Pairing a Minibinder with a CarD-like Domain

A site that mixes an exposed strand edge, aromatic rings and charged side chains poses a problem of compensation: a binder must cover nonpolar surface while replacing the hydrogen bonds to water that polar groups give up. The site here belongs to a CarD-like/TRCF RNAP-interacting domain-containing protein from Anaerolineaceae, and its partner is a 90-residue minibinder. Every structure is computed, and every statement about binding is a prediction drawn from a modeled interface, not a measurement.

Target sequence: MSKTKEEKSSVMNKGSVNSKNKNDWVVHSYHGVSHIEGIDKKSLNGKEQTFFKMKTTELTYWLPVNSINASHIRKISSISILNKALVEIRKKPKTLGSDFRERKTIIQNGFSDGDIFVKAELIRDLNGRVAQHRDNIYEGKMLDDLKQQFAEEWAIANNCNQKEAQEILNRALITSESKLEMT

Starting binder: DNDDSSIIIRLIQGDDDKSPGKIEIEMFNEKTDFVEIAEIDLSKYTKKERDKLIDRLKFRIFEHLEKYGSIDESGVDEKIKKVVKLIKEN

Structure prediction before any mutation:
Amino acid sequence: MSKTKEEKSSVMNKGSVNSKNKNDWVVHSYHGVSHIEGIDKKSLNGKEQTFFKMKTTELTYWLPVNSINASHIRKISSISILNKALVEIRKKPKTLGSDFRERKTIIQNGFSDGDIFVKAELIRDLNGRVAQHRDNIYEGKMLDDLKQQFAEEWAIANNCNQKEAQEILNRALITSESKLEMT
Amino acid sequence: DNDDSSIIIRLIQGDDDKSPGKIEIEMFNEKTDFVEIAEIDLSKYTKKERDKLIDRLKFRIFEHLEKYGSIDESGVDEKIKKVVKLIKEN
């Protein structure tokens, strides 16, 4: 009775990655959402050390095992925390200011801080600026990177695929942008 | 002054001369005990996709090294140019 319906397998075509055990994932402030692949020994500067082998969507990196609790490494946020971050993203964008060097510093600090709410507010505010000022390539690329990182974290925490996470984020940003048109 | 930091960039050849290789970037600062190794597998990227990869890597590596590596900016620019050249040529 239920065999044929269960065997309508779309597992290979769903686009969902089912290896999402939160304990295997961390967030690196710059490399983003990273999967702990295993442990390797490597010689660096004439000294052998033990590393976690880490993999992101774009690269592989090795993190010393003693650095897993460093300030630039954090756990995946809870669903509750990510939902609160999304509420912040829906709010009206705040100005980032008129001076590019000051905006660049704000963007750099938003990456290095590691706080999900700092990242969320930066995504919101930078999106608002890019929507109104499309002349800065650096800011556009940074926004894309921040959005990808948020969506990757959302996908792991909510056990959904990257495309679904991007759509949720993009809907929140559309809501945020609509508030710029209100007077 | 002691230069306690370094970026070492290596091309790791594939199993034969026709396969794209990997780029290994070793980053460390002895004064701050910063250590990180990154690897970029060029076989994952078409030449068109590499332009996007270069843009993202410039940001991530450059900003990471400035924040954690305490490395002089002019030296970082030369290392980034080397990474870009290796990505485009292999």
């Amino acid at each position: 009775m239920s065999k044929t319906k269960e065997e309508k397998s779309s597992v290979m075509n769903k686009g969902s990655v089912n290896s999402k055990n939160k304990n295997d994932w961390v967030v690196h402030s710059y490399h983003g959402v990273s999967h702990i692949e295993g442990i390797d020994k490597k010689s660096l500067n004439g000294k052998e050390q033990t590393f976690f082998k880490m993999k992101t969507t774009e690269l592989t990196y090795w993190l010393p095992v003693n650095s897993i609790n460093a300030s630039h490494i954090r756990k995946i946020s809870s669903i509750s925390i990510l939902n609160k971050a999304l509420v912040e993203i829906r709010k009206k964008p705040k100005t980032l200011g008129s001076d590019f060097r000051e905006r660049k510093t704000i963007i750099q600090n938003g990456f290095s801080d590691g706080d999900i709410f700092v990242k969320a507010e930066l995504i919101r505010d930078l999106n608002g600026r890019v929507a109104q000022h499309r002349d800065n390539i650096y800011e556009g690329k940074m926004l894309d990177d921040l959005k990808q990182q948020f969506a990757e974290e959302w996908a792991i925490a909510n056990n959904c695929n990257q495309k679904e996470a991007q759509e949720i984020l993009n809907r929140a940003l559309i809501t945020s942008e609509s508030k710029l048109e209100m007077t | 002054d002691n230069d306690d930091s370094s970026i070492i960039i290596r091309l790791i050849q594939g199993d034969d001369d026709k396969s794209p290789g990997k780029i290994e970037i070793e980053m460390f600062n002895e004064k701050t005990d910063f250590v990180e190794i990154a690897e970029i597998d060029l076989s994952k990227y078409t030449k068109k996709e590499r332009d996007k990869l270069i843009d993202r890597l410039k940001f991530r590596i450059f900003e990471h090294l400035e924040k954690y590596g305490s490395i002089d900016e002019s030296g970082v620019d030369e290392k980034i140019k080397k990474v870009v050249k290796l990505i485009k040529e292999n």

The binder's third strand pairs with the target's backbone at Thr60 and Trp62, while its first helix lies across target Tyr30, Glu58 and a helical surface bearing Phe111 and Met142. Each mutant is compared with the parent, the best design up to that point.

The mutant I37T/Y68W alters binder Ile37, which rests on target Lys42, Phe51 and Trp62, and binder Tyr68, which touches target Tyr30 and His72. The predicted verdict is an equivalent binder, and the parent stays. Thr37 gives up the side-chain packing but keeps the backbone hydrogen bond to Trp62, while Trp68 retains the tyrosine's partners. Strand pairing may matter more here than side-chain bulk, although the substitutions could offset each other.

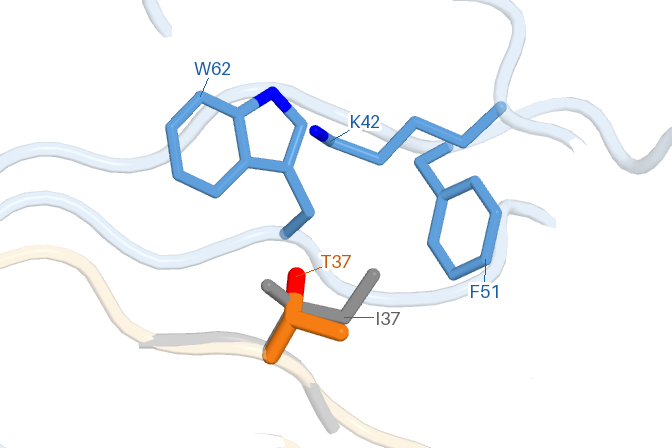
I37T beside target Lys42, Phe51 and Trp62, with the old side chain gray, the new one orange and target residues blue. In every panel, a dashed line is a polar contact in that particular model; a bond that most other predictions lack is treated as absent in the text.

E36S/Y68Q replaces the same tyrosine along with binder Glu36, which hydrogen-bonds to target His28 and His31 and lies against Tyr61. Modeling suggests far poorer binding, and the mutant is discarded. No reliable bound arrangement emerges, so its contacts cannot be read. Serine may be too short to reach the histidines, and glutamine lacks the ring shared by tyrosine and tryptophan; either loss could be responsible.

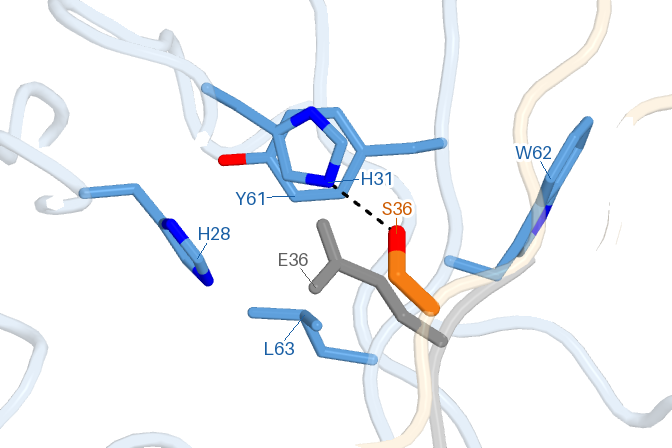
E36S with target His28, His31, Tyr61, Trp62 and Leu63.

In F59R/E63L, binder Phe59 starts against target Phe111 and Met142, while binder Glu63 touches target Tyr30 and hydrogen-bonds to Gln108. Incorporating the pair is predicted to boost affinity, and this mutant becomes the parent. Leu63 contacts Tyr30 and Gln108 and takes over Phe111 and Met142. Arg59 lies along Lys141 and Met142 and, despite the lysine's like charge, forms a salt bridge to Asp145. The gain plausibly comes from the combined rearrangement, with hydrocarbon over the nonpolar patch and positive charge at its acidic edge.

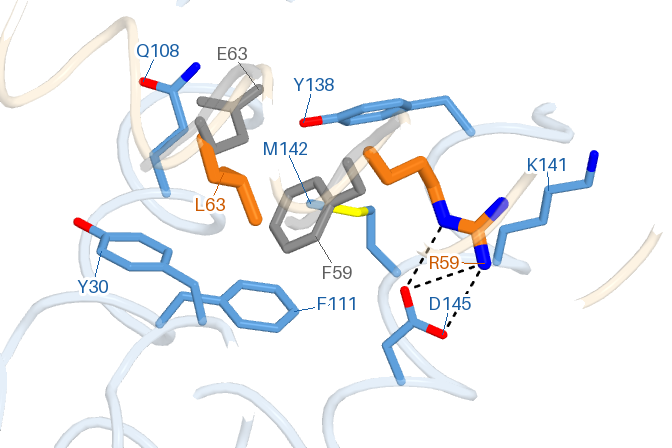
F59R/E63L with target Tyr30, Gln108, Phe111, Lys141, Met142 and Asp145.

R56H/R60K changes two binder arginines: Arg56 pairs with target Glu58 and Asp145, and Arg60 pairs with Glu58 while contacting the side chain and backbone of target Tyr30. Set against the parent, the mutant is predicted to bind equally well, and it is not retained. His56 merely touches Glu58, and Lys60 keeps only its salt bridge to that residue. One cation from this pair may be enough for Glu58.

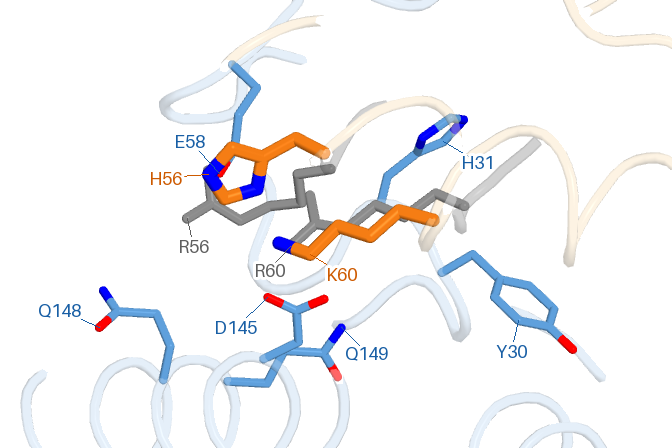
R56H/R60K with target Tyr30, His31, Glu58 and Asp145.

Y45V/R59W replaces binder Tyr45, a loop residue grazing target Thr57 and Glu58, and Arg59, the partner of target Asp145. The computed affinity trails far behind that of the parent, which remains. Val45 makes no persistent contact, while Trp59 spreads over target Lys104, Ile107, Gln108, Phe111 and Met142 and forfeits the salt bridge. Broader nonpolar contact thus guarantees nothing. The lost charge pair is a plausible cause, but so is removal of the tyrosine.

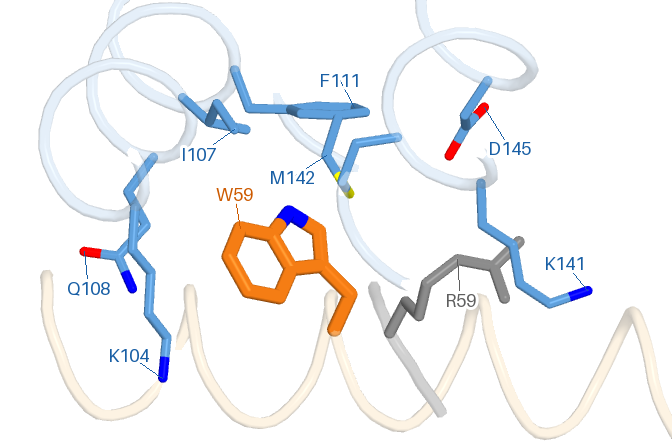
R59W with target Lys104, Ile107, Gln108, Phe111, Met142 and Asp145.

R56Q removes the charge from binder Arg56, which bridges to target Glu58 and Asp145. The modeled verdict is equivalent binding, leaving the parent unchanged. Gln56 rests against Glu58 without either salt bridge. These charge pairs appear dispensable, perhaps because binder Arg59 and Arg60 already serve the same acids.

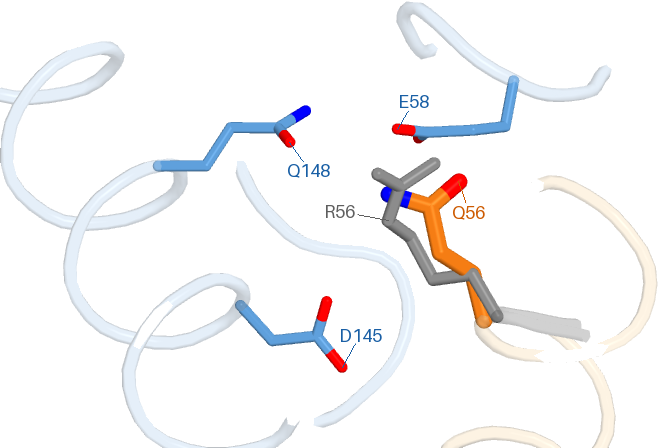
R56Q with target Glu58, Asp145 and Gln148.

H64M substitutes binder His64, a helix residue lying against target His28 and Tyr30. The calculation suggests better binding, and the substitution is carried forward. Met64 contacts Tyr30, and elsewhere binder Val35 settles against target Leu44 and Pro64. A flexible thioether may fit the aromatic ring better than histidine does, and cost less to strip of water.

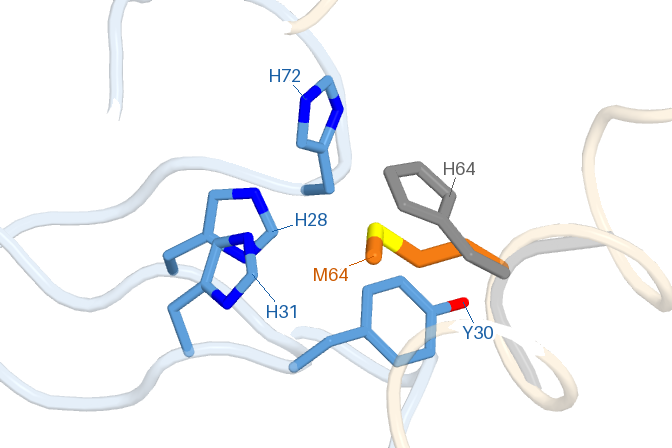
H64M with target His28, Tyr30, His31 and His72.

F28T/L53I changes binder Phe28, on the second strand against target Leu44 and Asn45, and binder Leu53, which touches target Glu58. Incorporating both is expected to leave affinity about the same, so neither is kept. Thr28 still reaches Leu44, though not Asn45, and Ile53 still meets Glu58. A large ring seems unnecessary at this margin of the interface.

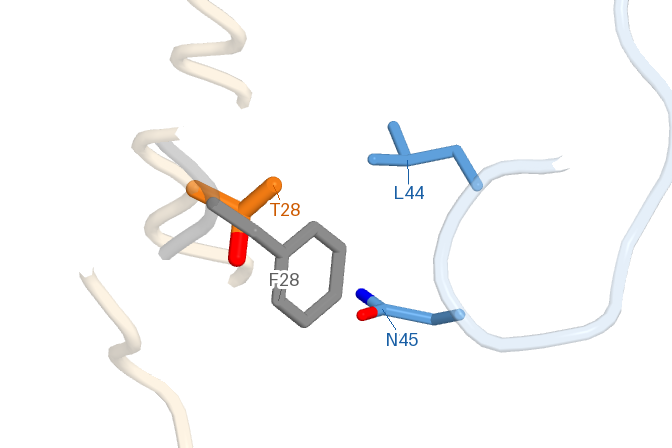
F28T with target Leu44 and Asn45.

In A38I/E66K, binder Ala38 only brushes target Thr60 and Tyr61, and binder Glu66 scarcely reaches target Gln108. Relative to the parent, the mutant is predicted to be a far stronger binder, and it takes the parent's place. Ile38 packs against target His31 and Leu59, and Lys66 hydrogen-bonds to Gln108. Isoleucine suits a strand and probably fills space that alanine leaves open, while lysine offers a long, flexible donor. Their separate contributions are unresolved.

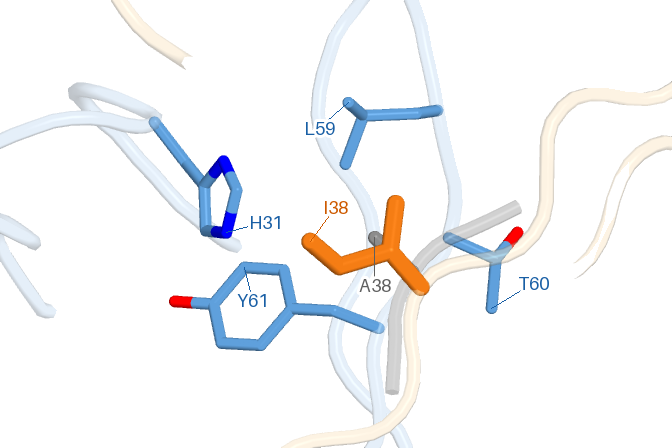
A38I with target His31, Leu59, Thr60 and Tyr61.

D51L replaces binder Asp51, a first-helix residue with no lasting target contact. The predicted affinity falls below the parent's, and the aspartate stays. Leu51 makes no lasting contact either, while the packing of binder Asp55 on target Lys141 and binder Arg60 on target Phe111 lapses. An indirect effect on the helix is possible, but the contacts do not establish a cause.

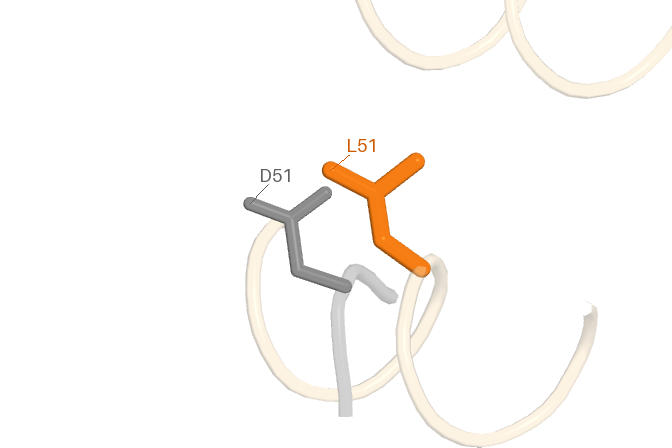
D51L, with no target residue near enough to be drawn.

D3E/V35G alters binder Asp3, which has no stable contact with the target, and binder Val35, which sits against target Leu44, Phe51 and Pro64. The prediction is for an equivalent binder, and the parent stands. Glu3 remains uninvolved, and Gly35 only skims the target. As with Ile37, nonpolar packing from this side of the strand appears to contribute less than its appearance suggests.

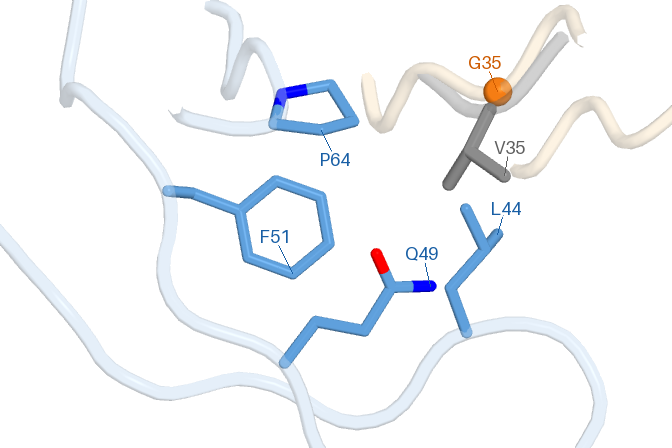
V35G with target Leu44, Gln49, Phe51 and Pro64.

R56K exchanges one cation for another at binder Arg56, now salt-bridged to target Glu58. Modeling suggests essentially unchanged binding, and the arginine remains. Lys56 keeps the bridge and hydrogen-bonds to target Gln148, while target Asp145 trades binder Arg59 for Arg60 and binder Lys66 loses its bond to Gln108. The charged network seems able to swap partners at little cost.

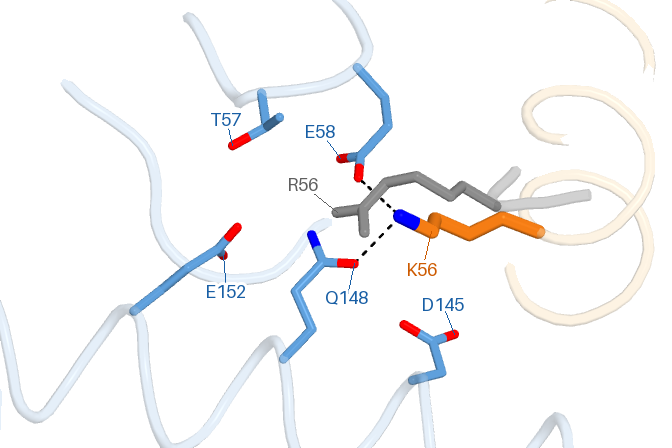
R56K with target Thr57, Glu58, Asp145, Gln148 and Glu152.

Q13K/F28Y changes binder Gln13, a loop residue without a settled target contact, and Phe28, which now touches target Asn45. Incorporating them is not expected to alter affinity, and they are set aside. Lys13 finds no partner, and Tyr28 lies against Asn45 as before. The added hydroxyl apparently gains nothing.

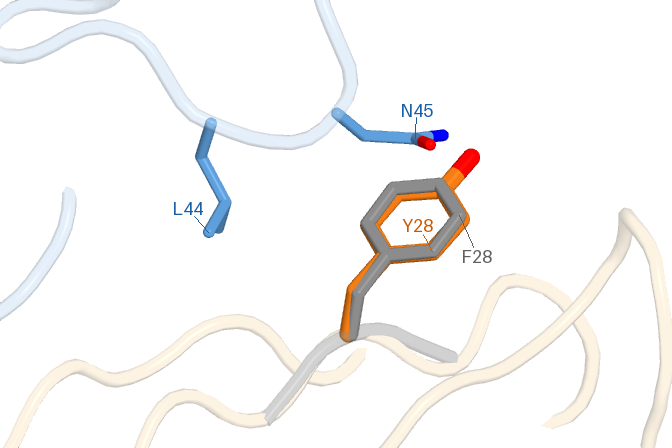
F28Y with target Leu44 and Asn45.

K44R/R56K combines replacement of Arg56, the partner of target Glu58, with a change at binder Lys44, which sits near the like charge of target Lys55. Compared with the parent, the mutant is predicted to bind about as well, and it is not adopted. Arg44 hydrogen-bonds to the backbone of target Thr57, and Lys56 behaves as it does alone. The new bond seems worth little, perhaps because water competes for it.

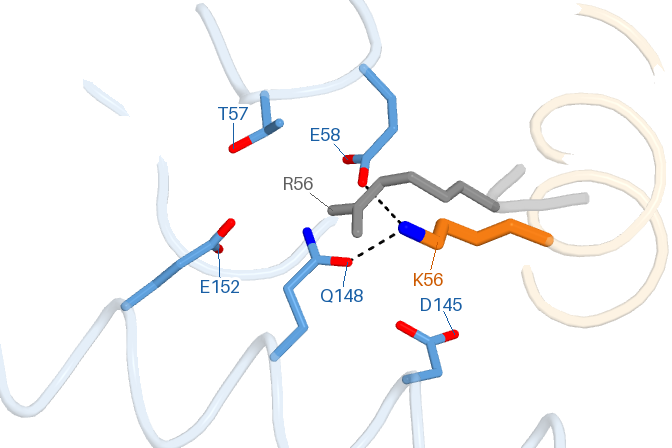
R56K with target Thr57, Glu58, Asp145, Gln148 and Glu152.

F28Y/V84K alters Phe28, beside target Asn45, and binder Val84, a second-helix residue with no sustained target contact. The computed affinity trails that of the parent, which is kept. Tyr28 touches target Leu44 and Asn45, and Lys84 stays off the interface. Because F28Y is tolerated alongside Q13K, suspicion falls on V84K, which might disturb the binder's own packing; the contacts alone do not explain the loss.

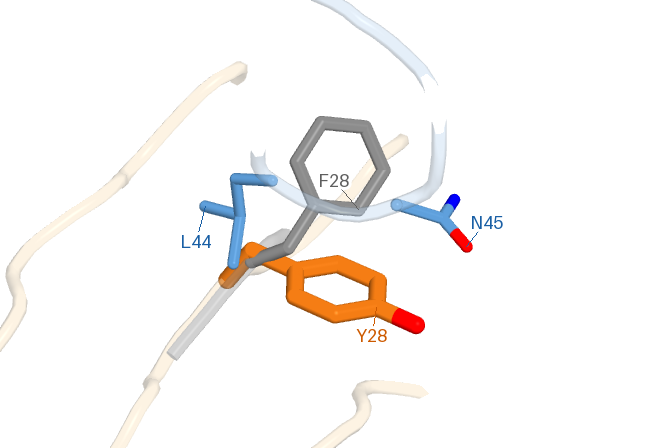
F28Y with target Leu44 and Asn45.

The best design overall carries A38I/F59R/E63L/H64M/E66K. Its interface is modeled with confidence, and it is predicted to bind far better than the starting binder.

Final binder: DNDDSSIIIRLIQGDDDKSPGKIEIEMFNEKTDFVEIIEIDLSKYTKKERDKLIDRLKRRIFLMLKKYGSIDESGVDEKIKKVVKLIKEN

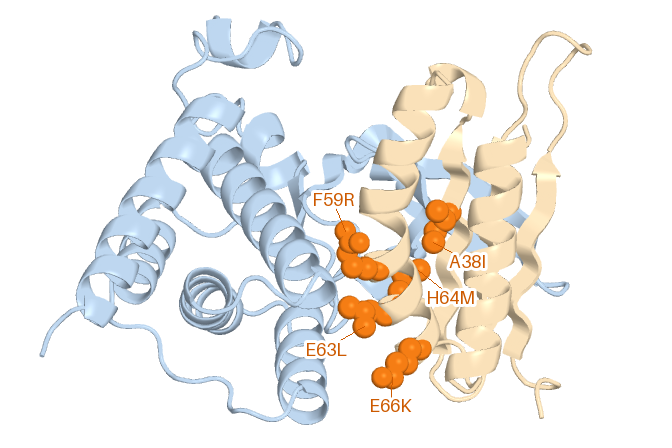
The final complex, with the target pale blue, the binder pale orange and side chains that differ from the start as orange spheres.

For this target, the predictions favor a paired strand and a helix that puts hydrocarbon over the aromatic patch and cations beside the acids. On the strand, binder residues 37 and 39 supply backbone bonds to target Trp62 and Thr60, Glu36 reaches His28 and His31, and a branched nonpolar residue at 38 meets His31 and Leu59. On the helix, the favored residues are leucine at 63 against target Tyr30 and Phe111, methionine at 64 and an aromatic ring at 68 against Tyr30, cations at 59 and 60 near Asp145 and Glu58, and a long hydrogen-bond donor at 66 for Gln108. Of these, only Met64 is shown to help on its own.

Binder positions 28, 35, 37, 44 and 56 tolerate the side chains tried. The predictions disfavor shortening Glu36 while removing the ring at 68, and placing tryptophan at 59 while removing Tyr45. They also caution against leucine at 51 and probably lysine at 84, since a residue need not touch the target to affect modeled binding.